# Nanobody mutants against ribosomal protein bS20

The target was small ribosomal subunit protein bS20 from the Parcubacteria group, possibly one domain of it: MANTSSAKKAERAARRRRVFNTRRKKTAKDTLKDISKLIQGKSADKAKTLLPTVQKALDKAVKGGVLKANAAARIKSRIAKRIRAIAG

Starting nanobody, numbered sequentially along the chain: QVQLQESGGGLVQAGGSLRLSCAVSGSVSKIIVNDWYRQAPGKQRELVASLLSRGGTYYADSVKGRFTITRDNAKNTVYLQMNSLKPEDTAVYYCHADLHLREYPDRLYSYWGQGTQVTVSS

All structures and binding outcomes here were computed, not measured.

Mutant 1. Scoring of L52Y placed its predicted binding far below the baseline, the best design so far and at this point the starting nanobody. In CDR2, L52 had rested against target D34 and L50. The mutant could not be placed reliably on the target, which suggested that a bulky aromatic ring did not fit where leucine had.

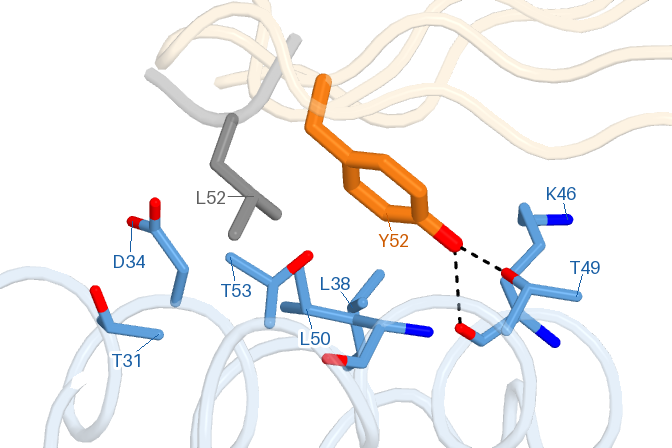
L52Y near target D34, L50 and T53, with the old side chain in gray, the new one in orange and target residues in blue. In every panel, a dashed line is a polar contact in that particular model; the description keeps to bonds found in a majority of the models.

Mutant 2. T57Y+Y58K was predicted to weaken binding greatly. In CDR2, the backbone of T57 had hydrogen-bonded to target T53, while Y58 lay against target T49 and L50. The model settled on no dependable arrangement, and the loss could not be assigned to either mutation.

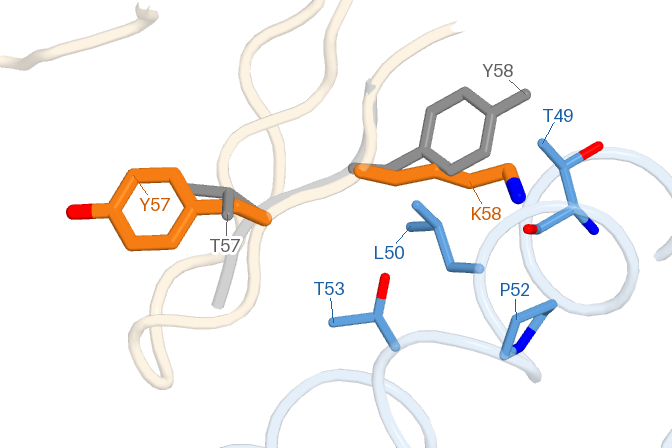
T57Y+Y58K laid onto the baseline pose, beside target T49, L50 and T53.

Mutant 3. Y58R+D98E was a probable impairment in the predictions. It replaced the ring beside target T49 and L50 with a long cation, and lengthened the CDR3 aspartate that had touched target L38 and formed a salt bridge with target K46. The resulting pose was too uncertain to show which change mattered.

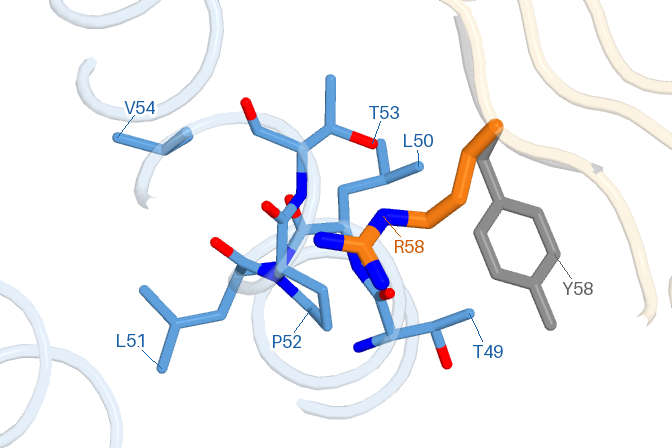
Y58R laid onto the baseline pose, near target T49, L50 and T53.

Mutant 4. Scoring put R54I about level with the baseline in predicted binding, and it was not kept. R54 in CDR2 had formed a salt bridge with target D30 and a backbone hydrogen bond to target D34, but sat near the like charges of target K26 and K33. The nanobody shifted, and isoleucine met target T31, I35 and A57 instead. Nonpolar contact and relief from repulsion may have offset the lost polar bonds.

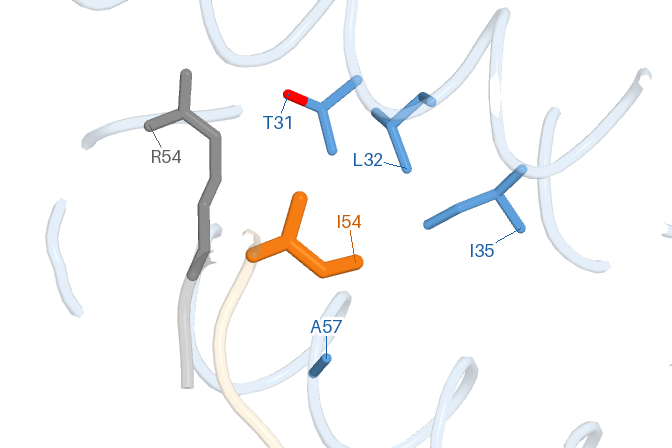
R54I with target T31, I35 and A57, the old binder laid onto the new pose.

Mutant 5. D35S+D98A+L108F greatly weakened predicted binding. D35 in CDR1 and D98 had both formed salt bridges with target K46, and L108 in CDR3 had covered target L38 and G41. No reliable pose emerged. Removing both acidic partners of the lysine was a plausible cause, though the larger ring at 108 could also have contributed.

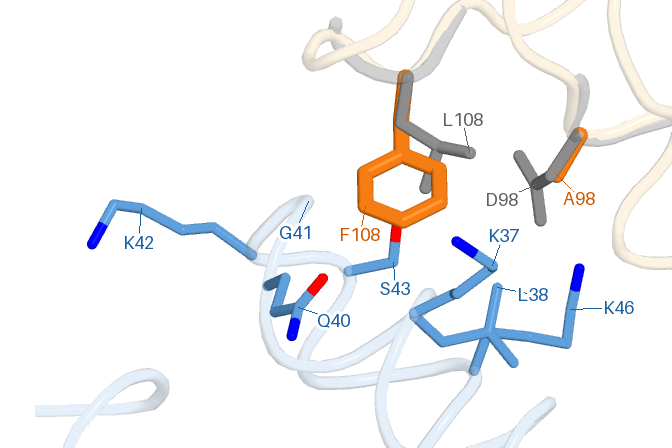
D98A and L108F laid onto the baseline pose, around target L38, G41 and K46.

Mutant 6. For L52H+T57H+H100W, the prediction was a probable impairment. Rings replaced the leucine against target D34 and L50 and the threonine beside target T53, while CDR3 residue H100, which had only grazed target K37, grew larger. The binding mode became uncertain. Crowding at 52 would have been consistent with mutant 1, but was not isolated here.

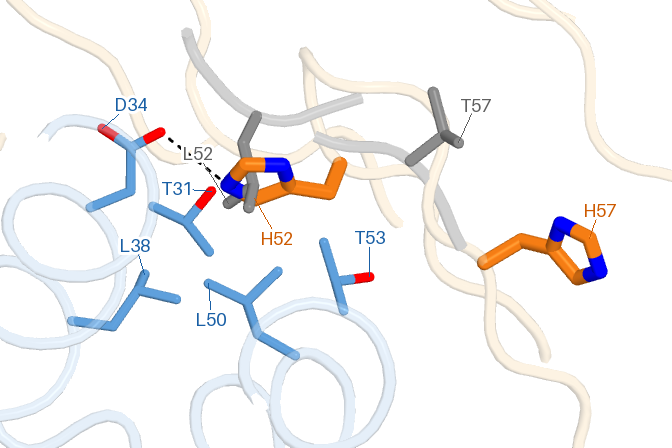
L52H and T57H near target D34, L50 and T53.

Mutant 7. I32G+R54N scored far below the baseline for predicted binding. I32 in CDR1 had leaned on target K37 and L38, and glycine left no side chain to do so. Asparagine at 54 gave up the charge that had paired with target D30. Without a trustworthy pose the two effects could not be separated, although mutant 4 had shown that the arginine was replaceable.

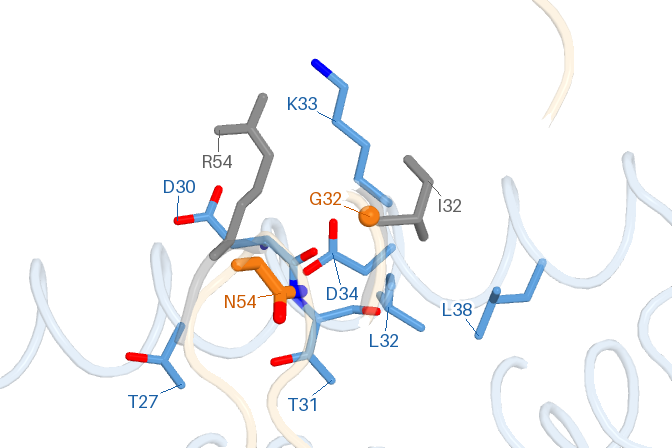
I32G+R54N laid onto the baseline pose, with target D30, K33, D34 and L38.

Mutant 8. R54K+H96P+H100N had little effect on predicted binding and was not kept. The nanobody adopted a different pose, in which K54 only brushed target D34 and lacked the arginine's salt bridge to target D30. In CDR3, P96 lost the histidine's faint contact with target K46, and N100 hydrogen-bonded to target K29 instead of grazing K37. The similar result thus described another arrangement and said little about each mutation.

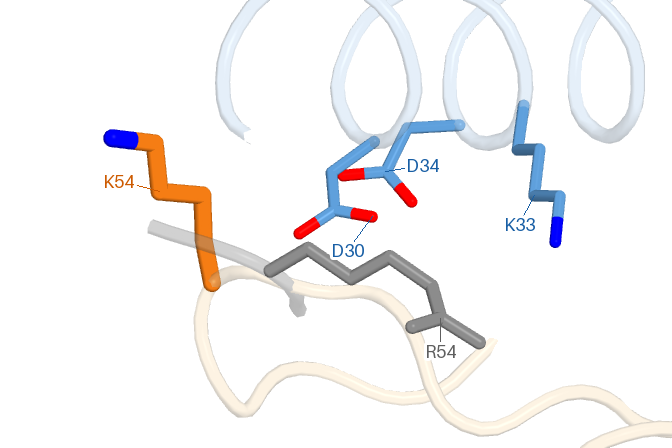
R54K beside target D30, K33 and D34.

Mutant 9. N34T+S53R+G56V was a probable improvement by prediction and became the baseline. S53 in CDR2 had hydrogen-bonded to target D34, whereas R53 formed salt bridges with both target D30 and D34 and hydrogen-bonded to the D30 backbone. V56 added light contacts with target T27 and T31, and binder position 34 made no steady contact before or after. An arginine spanning two acids one helical turn apart was the likeliest source of the gain, though it was not tested alone.

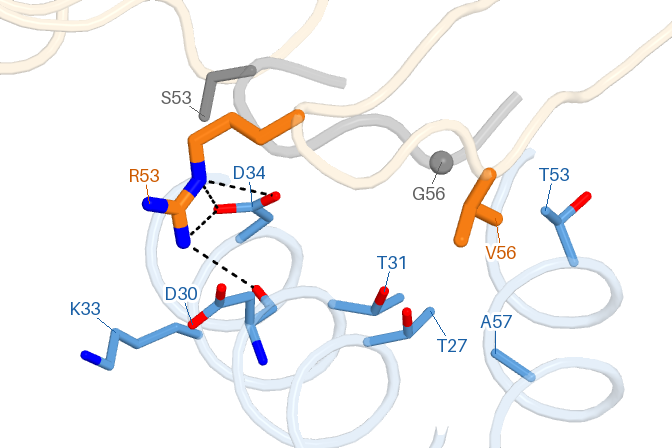
S53R and G56V with target T27, D30, T31, D34 and T53.

Mutant 10. Scoring of D35E placed it far below the new baseline in predicted binding. D35 had lain against target K46 and formed a salt bridge with it. Glutamate kept the charge and added just one methylene group, yet no convincing pose remained. The site therefore seemed to depend on the reach of the acid as well as its charge.

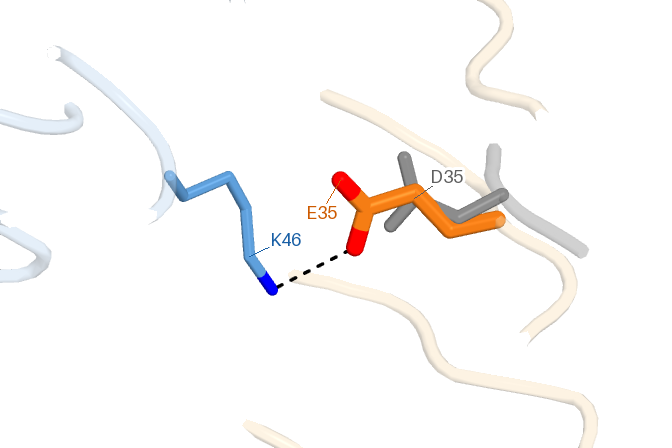
D35E and target K46.

Mutant 11. D35N+L52M+T57L was predicted to weaken binding sharply. Asparagine removed the charge facing target K46. In this baseline, L52 had only light contact with target T31, D34 and L50, as had T57 with target T53. The mutant could not be positioned with confidence. Loss of the salt bridge fitted the other results at 35, but the CDR2 mutations could not be ruled out.

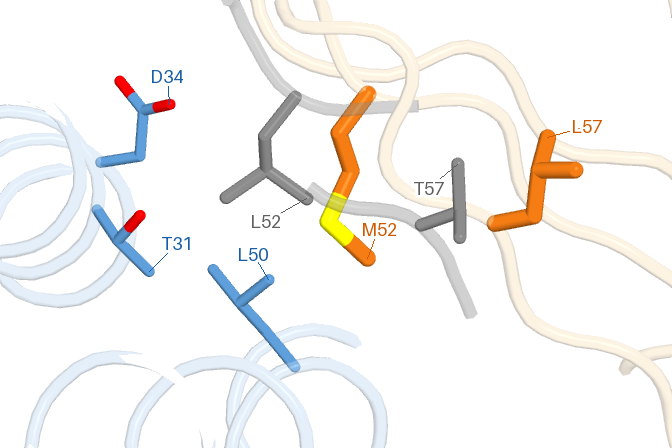
L52M and T57L near target T31, D34 and L50.

Mutant 12. R54S+D98H came out as a probable improvement in the predictions and was carried forward. R54 had paired with target D30 while lying close to the positive target K26. Serine avoided that repulsion, tucked against target D30 and T31, and hydrogen-bonded to T31 and, through its backbone, to target D34. H98 gave up the aspartate's salt bridge but lay against target L38, S43 and K46.

Elsewhere, binder I32 and L52 regained close contact with target L38 and L50, respectively, and binder Y37 hydrogen-bonded to target K46. Better fit apparently outweighed two lost salt bridges, although neither mutation could be credited alone.

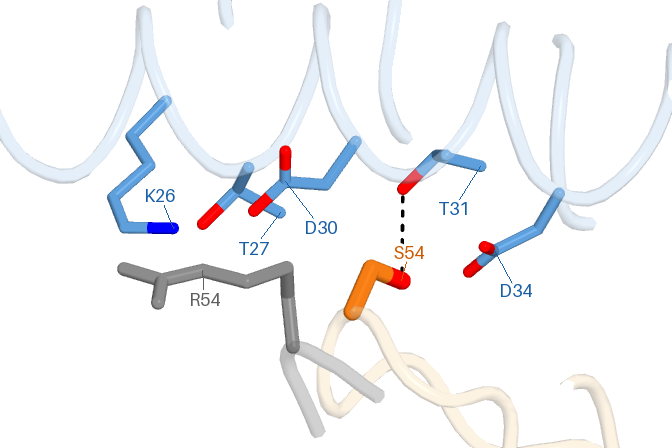
R54S among target K26, T27, D30, T31 and D34.

Mutant 13. R53L+L108K fell far below the baseline in predicted binding. L53 touched target D30 and K33 and kept a backbone hydrogen bond to target D34, but lost the arginine's salt bridges to both acids. K108 lost the leucine's contacts with target L38 and G41 and brought a positive charge near target K37. Either mismatch could have been costly, since one removed a complementary charge and the other added a repulsive one.

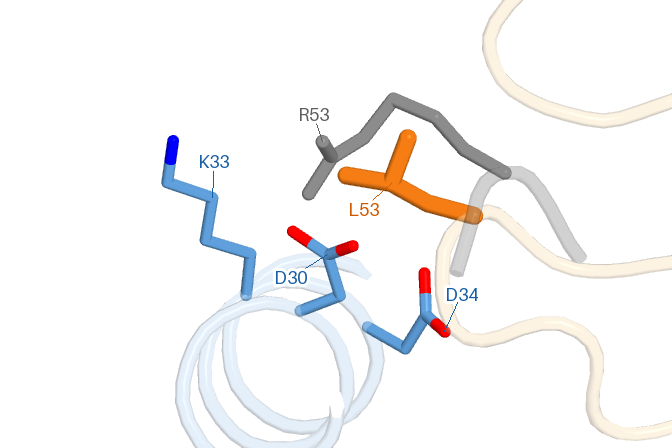
R53L with target D30, K33 and D34.

Mutant 14. S54D+Y58V+L108I strongly weakened modelled binding, leaving no dependable pose. Aspartate put a negative charge where serine had sat beside target D30 and D34, making repulsion a reasonable suspect. Valine also shortened the side chain against target T49 and L50, and isoleucine reshaped the one against target L38 and G41, so the cause stayed unresolved.

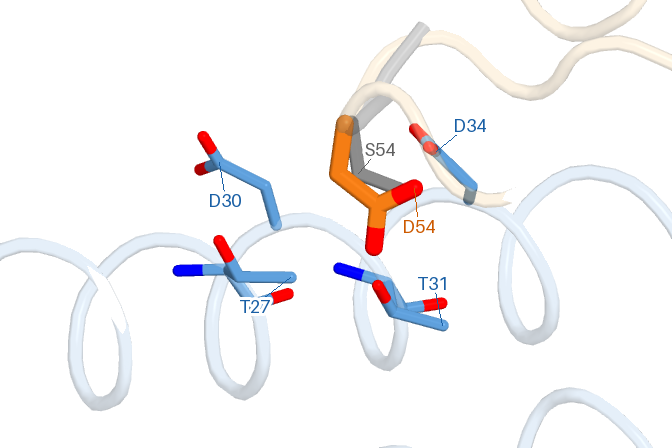
S54D laid onto the baseline pose, near target D30, T31 and D34.

Mutant 15. I32Y was computed to be a probable impairment. Isoleucine had contacted target D34, K37 and L38, whereas tyrosine lay against target K33 and K37. Binder L52 also lost its contact with target L50, and binder R53 its hydrogen bond to the target D30 backbone. The ring seemed too large for the isoleucine's place, disturbing the neighboring loop as well.

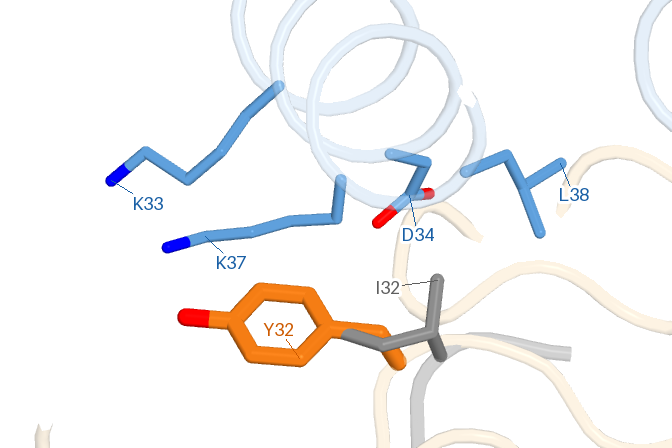
I32Y with target K33, D34, K37 and L38.

Mutant 16. Scoring left I32V roughly level with the baseline in predicted binding, so isoleucine stayed. Valine preserved the contacts with target D34, K37 and L38, suggesting that a compact branched side chain was enough. Binder R53 lost its salt bridge to target D30 and binder K30 came near the like-charged target K37, with no clear net cost.

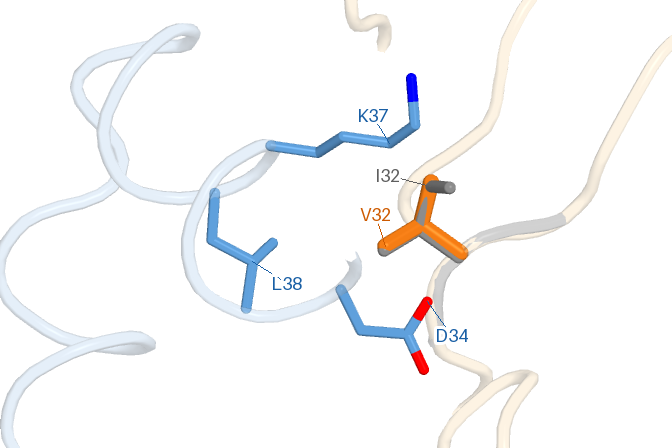
I32V with target D34, K37 and L38.

Mutant 17. Y58K improved predicted binding and became the baseline. Tyrosine had contacted target T49 and L50, while lysine kept only T49. Around target K46, binder V33 gained a contact and binder S50 replaced binder Y37 as a hydrogen-bond partner. That rearrangement may have helped, but the contacts at 58 did not themselves explain the gain. The same mutation had appeared in mutant 2, so the loss there probably reflected T57Y or the earlier background.

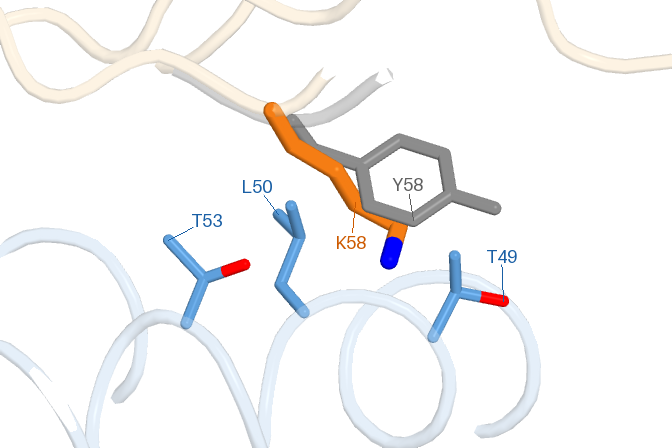
Y58K near target T49, L50 and T53.

Mutant 18. R53K+H100M+L108V was a probable impairment according to the model. K53 kept only the backbone hydrogen bond to target D34, losing the arginine's salt bridge with D34 and its hydrogen bond to the target D30 backbone. V108 touched target G41 but no longer reached L38, while M100 skimmed target K37 much as histidine had. The thinner contacts at 53 and 108 were the likelier causes, though neither was isolated.

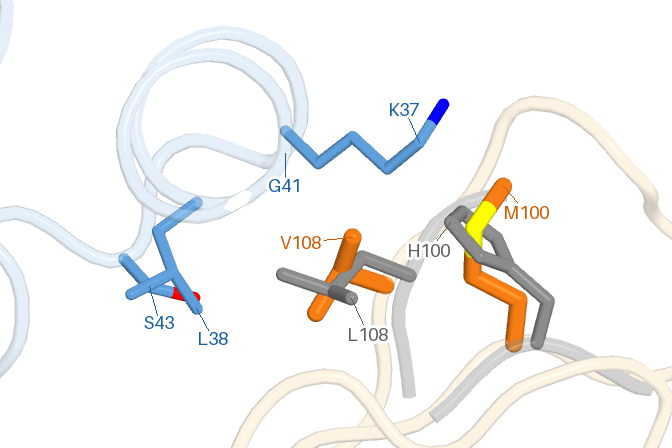
H100M and L108V near target K37, L38 and G41.

The best design overall was mutant 17, which carried N34T+S53R+R54S+G56V+Y58K+D98H. Its modelled interface was confident, and its predicted binding was far better than that of the starting nanobody.

Final sequence: QVQLQESGGGLVQAGGSLRLSCAVSGSVSKIIVTDWYRQAPGKQRELVASLLRSGVTKYADSVKGRFTITRDNAKNTVYLQMNSLKPEDTAVYYCHAHLHLREYPDRLYSYWGQGTQVTVSS

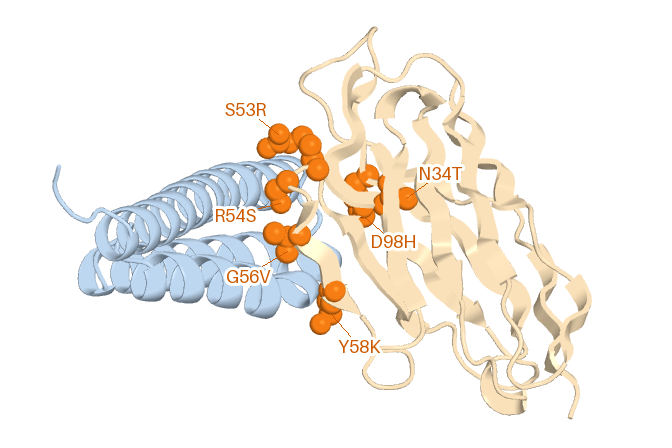
The whole final complex, with the target in pale blue, the binder in pale orange and the side chains that differ from the start as orange spheres.

The predictions favored a binder that matched three neighboring parts of this mostly helical site. At target D30, T31 and D34, they favored arginine at binder position 53, which paired with D34, and a small hydrogen-bonding serine at 54. At target K46, they favored the short acid D35, supported by binder V33, S50 and H98, and a second acid at 98 was not required. Around target L38 and G41, they favored aliphatic side chains: isoleucine or valine at 32 and leucine at 108. Binder L52 and K58 completed the interface against target L50 and T49, respectively.

The clearest things to avoid, each predicted from a single mutation, were tyrosine at 32 or 52 and the longer glutamate at 35. Evidence from combined mutations also argued, less firmly, against removing the charge at 35, replacing R53 or L108, enlarging T57, and placing like charges beside target D30, D34 or K37.